# Side-chain changes in a minibinder against a cysteine hydrolase family protein

The target was a cysteine hydrolase family protein from Rhodospirillales.

Target sequence, possibly a single domain: MTTALLMIDIQKAMWMEPKPPHNDQEFLKNATALLEKARAKGVPVIHIRHDGGEGDAFHEGLEGFEIRPEVAPKGSEKIVTKYHCSSFKDTGLDAELRKLGVDKLVIAGMQTDFCVDTACRVAHSLGYDVTLAEDAHTTLDNATMSAADTIAYHSGLLKDRFARFQPVAKIEFK

Starting minibinder, 75 residues: GEDRRLRRLARRYGLTEAEEERLRRFARAYLRAAIRRGYIRASALDKYYLSWSGYRLLRRLAAIILEERRRRERR

Predicted starting complex, target first:
Amino acid sequence: MTTALLMIDIQKAMWMEPKPPHNDQEFLKNATALLEKARAKGVPVIHIRHDGGEGDAFHEGLEGFEIRPEVAPKGSEKIVTKYHCSSFKDTGLDAELRKLGVDKLVIAGMQTDFCVDTACRVAHSLGYDVTLAEDAHTTLDNATMSAADTIAYHSGLLKDRFARFQPVAKIEFK
Amino acid sequence: GEDRRLRRLARRYGLTEAEEERLRRFARAYLRAAIRRGYIRASALDKYYLSWSGYRLLRRLAAIILEERRRRERR
């Protein structure tokens, strides 16, 4: 029985918006710290990389597709490319996690209200024990809701229904 | 294409005619810079507006315009 770290969509395209993700420097710091904790304990790290297809800024061959250097994959860490909001849809992620004997996930990344929310809900439904790093997920403002309010609202829906929430400082990989 | 999607979004969020024109100028400026930097391909510009990234950009720019309106009204 083991825990894996799932790093979702921390790609350069998110910083190519007119304004960066909410609290982007603190987010990157916390995501990096979480990744270092996982590496120090030798747990599986899986990087989810979104490909939005031709025309999208997240498309292979474009700079925006690249994972941010602060959290760049190393060594045997897996990169799983996804083409939908769900990290699990048509990716083989569930099969890879089962092969590794993983039954617990720690999740970090973006966006809180899309790919992170979806990953928490789907992983929970598939029987995983899910922890969302509460200070290592973020999103963007939109026309109806600030990023801060979006994060608070989605966190309220996810917490204790689909995922436990822990700050990076309190997350332990064993 | 571009004009129809932008106009529809502007109406959805209740932008004034001046704000819609500002949204159009803002989007054009961003896209010129994005193409120059290689963030998107010029040959796929019409597909960009149909993509998730294009949708997020227009929503983001509209949010900026609406926040500027709120700041003016709070003065």

All structures and effects on binding described here were computed, so they are plausible estimates and not measurements.

## Y13E and Y39W

The mutant with Y13E in helix 1 and Y39W in a loop was about as good a predicted binder as the starting design. Neither design could be placed reliably on the target, so there were no contacts to compare. Both changes were dropped.

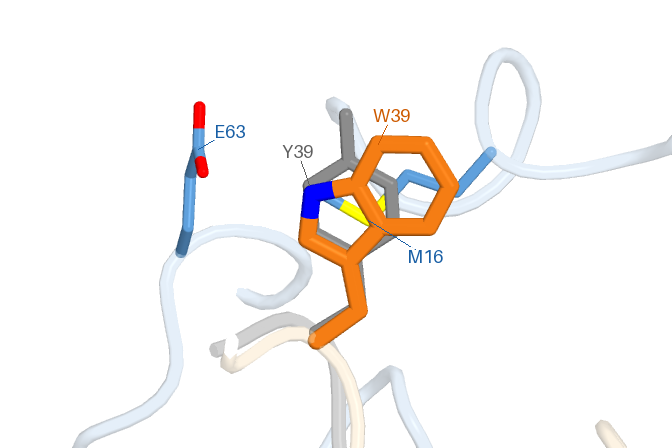
Y39W with target Met16 and Glu63, showing the old side chain in gray, the new one in orange and target residues in blue. Each close-up shows one of several predicted models, with close polar atoms joined by dashes; the description keeps to bonds found in a majority of the models.

## R60Q

R60Q, in helix 4, gave a better predicted binder than the starting design. The binder now had a defined placement, in which Gln60 hydrogen-bonded to target Glu17 and lay against Pro18 and Leu140. A shorter, neutral side chain may suit this partly nonpolar site while still supplying a hydrogen bond. This mutant became the best design so far.

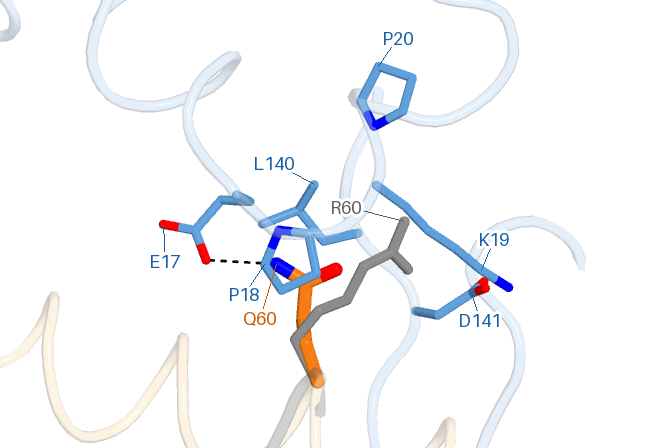
R60Q with target Glu17, Pro18, Lys19 and Leu140.

## Y48H and S51E

With Y48H in helix 3 and S51E in the following loop, the mutant was expected to be a much weaker binder than the best design so far. Binder Tyr48 had rested on target Gly55, and binder Ser51 on target Asp56, but the mutant had no reliable placement. Repulsion between the new glutamate and that aspartate was a plausible cause, although the changes were not separated. Neither was kept.

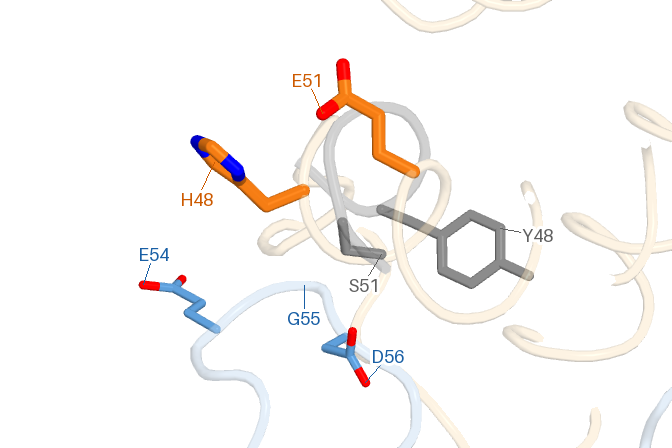
Y48H and S51E overlaid on the earlier design's pose, with target Glu54, Gly55 and Asp56.

## Y48F and W52P

Combining Y48F with W52P, at the start of helix 4, produced a better predicted binder. Binder Phe48 met target Met16, whereas the tyrosine had met Gly55, suggesting that a ring without a hydroxyl suited the nonpolar methionine. Binder Trp52 had contacted target His50, Phe114 and Cys115 and made a backbone hydrogen bond to Asp56; the proline only grazed Asp56. Binder Arg56 also lost its hydrogen bond to target Gln111. Proline often fits the start of a helix, which may have offset these losses. Both changes were carried forward.

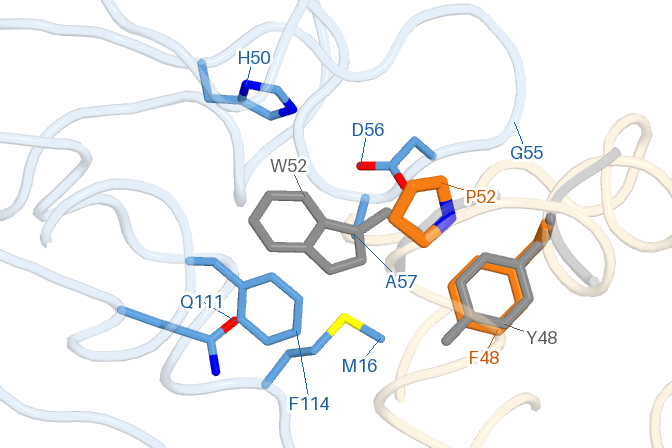
Y48F and W52P with target Met16, His50, Gly55, Asp56 and Phe114.

## Y13H and D46E

Y13H, paired with D46E in helix 3, left predicted binding essentially unchanged. Binder His13 kept the tyrosine's contact with target Ala143 but not that with Thr144, and neither acid at binder position 46 touched the target consistently. The pair was not retained.

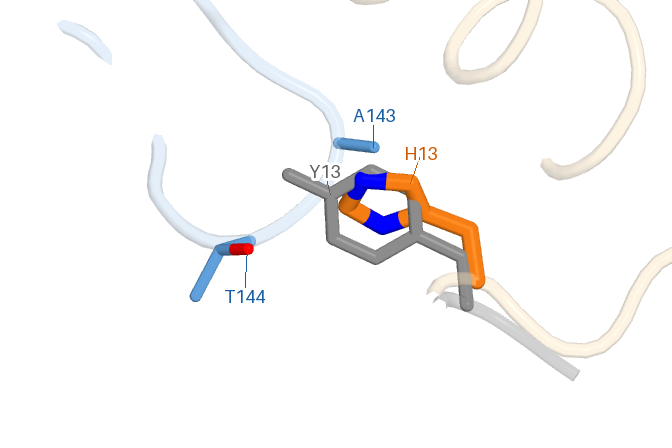
Y13H with target Ala143 and Thr144.

## S51R

The loop mutant S51R was a far poorer predicted binder. Binder Ser51 had sat against target Asp56 and hydrogen-bonded to it, whereas arginine left the binder's placement uncertain. Since the mutant containing glutamate here had also fared badly, small size probably mattered more than a complementary charge. Serine stayed.

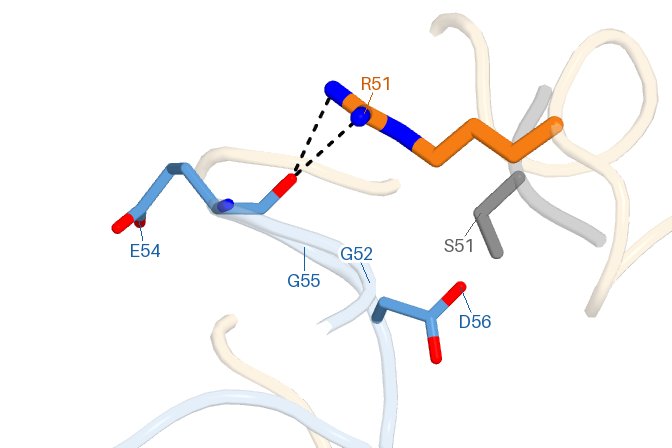
S51R with target Gly52, Glu54, Gly55 and Asp56.

## R41Y

R41Y, in the loop after helix 2, was expected to yield a much weaker binder. Binder Arg41 had leaned on target Leu62, and the mutant had no dependable bound arrangement. A rigid ring may have fitted badly where a flexible chain could adapt. The change was discarded.

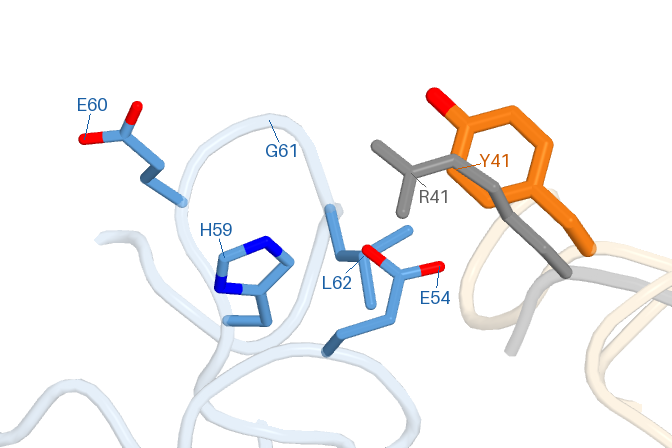
R41Y overlaid on the earlier design's pose, with target His59, Glu60, Gly61 and Leu62.

## R56M and R59Q

The helix 4 changes R56M and R59Q together made a better predicted binder. Binder Arg56 had lain against target Leu140, while the methionine lightly touched Glu17, Gln111 and Leu140. Binder Arg59 had rested on target Asn142, while the glutamine brushed Asn142 and Ala143. These lighter contacts did not explain the gain, though less crowding of positive charge in an arginine-rich helix might have helped. Both changes entered the best design so far.

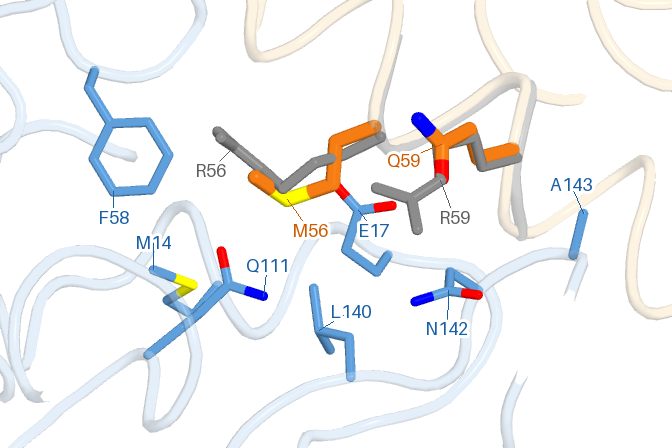
R56M and R59Q with target Glu17, Gln111, Leu140, Asn142 and Ala143.

## R37Y and A63M

The mutant carrying R37Y in helix 2 and A63M in helix 4 was neither a better nor a poorer predicted binder. Either side chain at binder position 37 only skimmed target Glu63. Binder Met63 reached target Asp141 and Asn142 in place of Ala143, while binder Tyr13 lost target Thr144. Contacts appeared to have been traded without benefit, and neither change was kept.

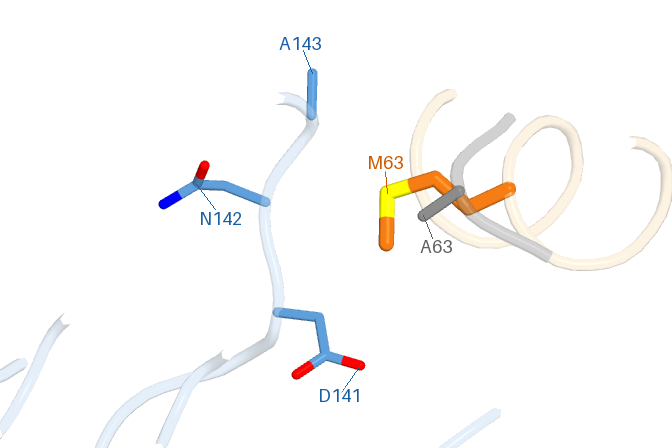
A63M with target Asp141, Asn142 and Ala143.

## M56L and L57G

M56L and L57G, adjacent in helix 4, gave a much poorer predicted binder. Binder Leu56 settled on target Leu140, while binder Gly57 exchanged leucine's packing against target Pro18 for a backbone hydrogen bond to Glu17. Binder Ser53 gained target Phe58, but binder Tyr30 lost its hydrogen bonds to the backbone of target Met16 and Glu17, and binder Ile40 lost target Met16. Glycine could have left a gap and loosened the helix, although its effect was not isolated. Both changes were rejected.

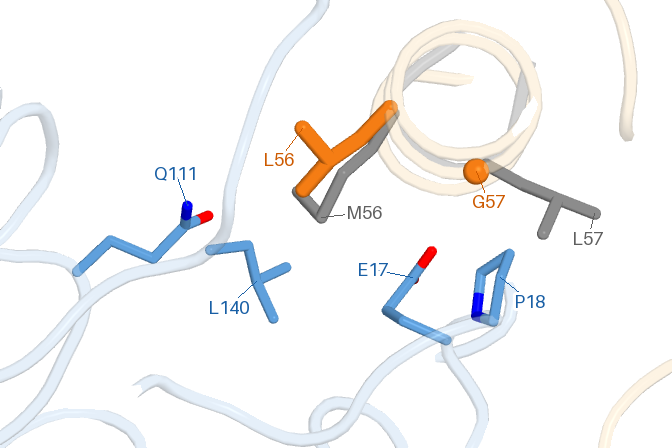
M56L and L57G with target Glu17, Pro18, Gln111 and Leu140.

## F48Y

The reversion F48Y in helix 3 was expected to be a far weaker binder. Binder Phe48 had covered target Met16 and Gly55, whereas tyrosine shifted to Ala57. Binder Gly38 lost its backbone hydrogen bond with target Glu63, and binder Tyr39 lost target Lys12 and Ala13, although binder Ser53 gained target Phe58. The added hydroxyl apparently displaced the ring and disturbed the nearby loop. This suggested that Y48F had contributed to the earlier gain alongside W52P, and phenylalanine was retained.

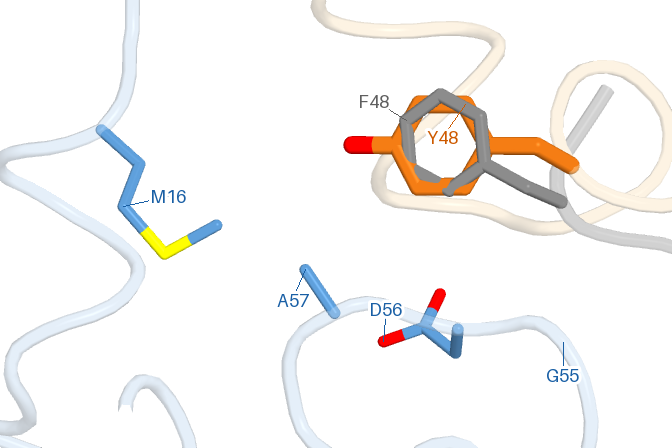
F48Y with target Met16, Gly55, Asp56 and Ala57.

## A44H

Predicted binding stayed about level with the loop change A44H. Binder Ala44 had scarcely reached target Glu54 and Gly55; histidine lay against both and hydrogen-bonded to Glu54. Binder Ala63, however, lost target Ala143. The added hydrogen bond brought no evident net advantage, and the change was not adopted.

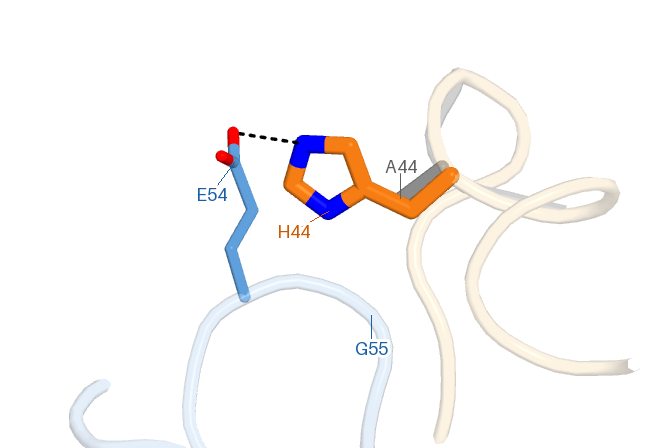
A44H with target Glu54 and Gly55.

## L61F

L61F in helix 4 resulted in a poorer predicted binder. Both side chains contacted target Pro18, and binder Leu57 gained target Glu17, so the contacts did not account for the decline. The ring may simply have been too bulky, and it was not kept.

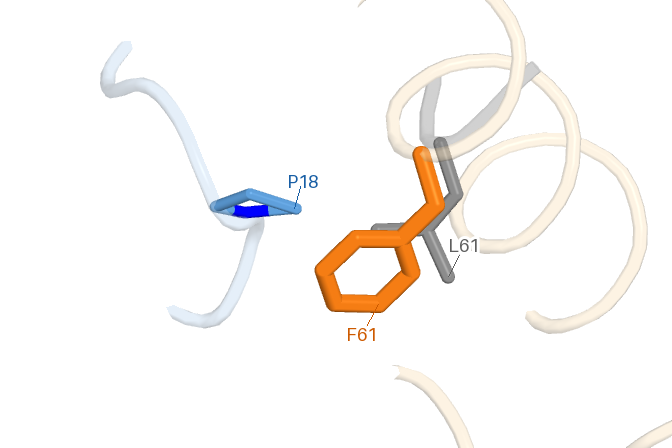
L61F with target Pro18.

## Q59H and Q60Y

The helix 4 mutant with Q59H and Q60Y was expected to be a much weaker binder. Binder His59 kept only a faint contact with target Ala143. Binder Tyr60 extended from target Pro18 to Lys19, but binder Leu57 and Leu61 both lost their hold on that proline. The large ring may have pushed these neighbours away, though the histidine could also have contributed. Both glutamines stayed.

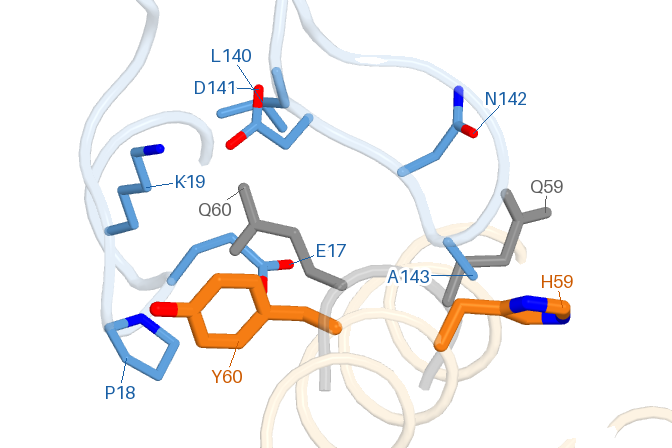
Q59H and Q60Y with target Pro18, Lys19, Asn142 and Ala143.

## R41S and Q60R

Pairing the loop change R41S with the reversion Q60R gave a poorer predicted binder. Binder Ser41 hardly reached target Leu62, on which arginine had rested. Binder Arg60 kept the contact with target Pro18 and added Leu140 and a hydrogen bond to the Lys19 backbone. Reduced packing in the loop could explain the result, as could the earlier preference for glutamine at binder position 60. Neither change was carried forward.

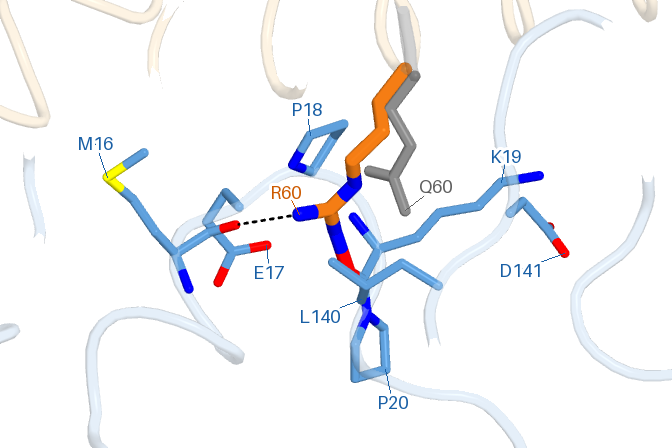
Q60R with target Glu17, Pro18, Lys19 and Leu140.

## Y13H, A34L and L61I

With Y13H, A34L and L61I, in helices 1, 2 and 4, the mutant was expected to be a stronger binder. Binder His13 again kept target Ala143 without Thr144, binder Leu34 offered target Met16 a larger nonpolar side chain, and binder Ile61 eased away from target Pro18. Binder Phe26, Ser53 and Leu57 gained target Pro18, Phe58 and Glu17, respectively, while binder Ile40, Gln60 and Ala63 lost target Met16, Pro18 and Ala143. Fuller burial of the methionine was one possible explanation, but no change was tested alone. All three joined the best design so far.

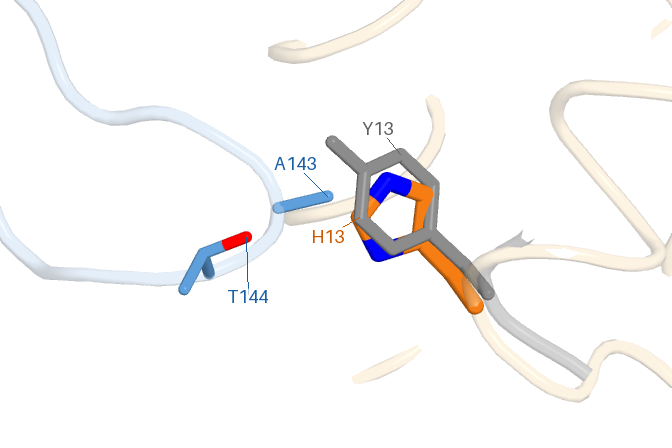
Y13H with target Ala143 and Thr144.

## L66F

The helix 4 mutant L66F was a poorer predicted binder. Both side chains made only glancing contact with target Ala143, and binder Gln60 gained target Glu17, which left the decline unexplained. Leucine was kept.

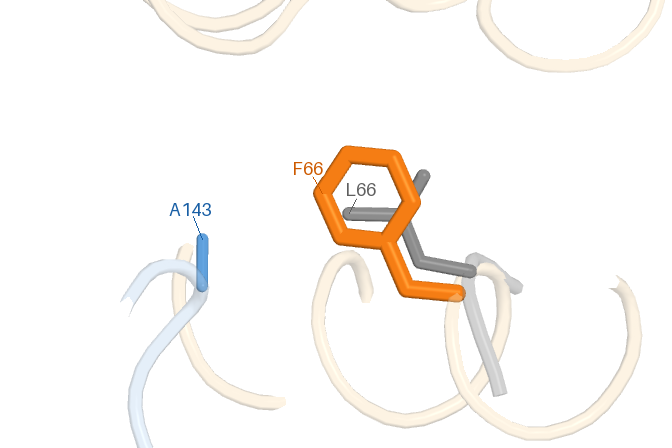
L66F with target Ala143.

## The resulting design and the target's preferences

The best design overall carried Y13H, A34L, Y48F, W52P, R56M, R59Q, R60Q and L61I. It was a far better predicted binder than the start, with a confidently modelled interface.

Final sequence: GEDRRLRRLARRHGLTEAEEERLRRFARAYLRALIRRGYIRASALDKFYLSPSGYMLLQQIAAIILEERRRRERR

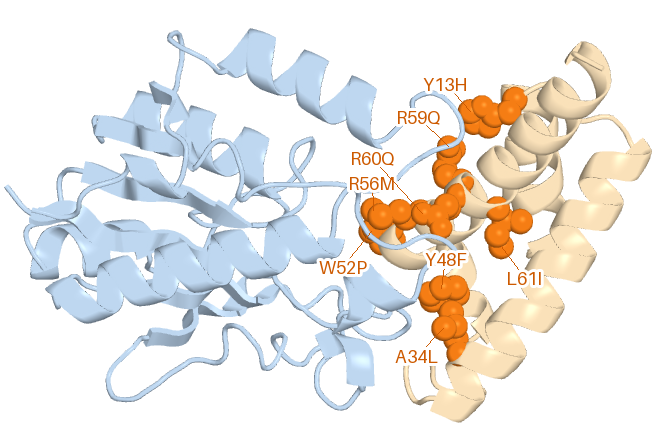
The whole final complex, with the target in pale blue, the binder in pale orange and side chains that differ from the start as orange spheres.

The predictions favored nonpolar packing around target Met16, supplied by binder Leu34, Tyr39 and Phe48, and around target Pro18, supplied by binder Phe26, Leu57 and Ile64. Binder Tyr30 bridged these patches and hydrogen-bonded to the backbone of target Met16 and Glu17. Binder Met56 covered target Gln111 and Leu140, and the long, flexible binder Arg41 lay on target Leu62.

Beside target Asp56, the predictions favored small polar residues, binder Ser51 and Ser53. Neutral amides suited binder positions 59 and 60, which hydrogen-bonded to the backbone of target Ala143 and Lys19, respectively. Binder Gly38 paired with the backbone of target Glu63, and binder Lys47 formed a salt bridge with target Glu54, although neither position was varied.

Single changes argued against tyrosine at binder positions 41 and 48, arginine at 51, and phenylalanine at 61 and 66. Combined changes cast less certain doubt on glutamate at 51, glycine at 57 and tyrosine at 60. Overall, the predictions favored preserving the fit around target Met16, Pro18 and Asp56 over adding bulk or peripheral contacts.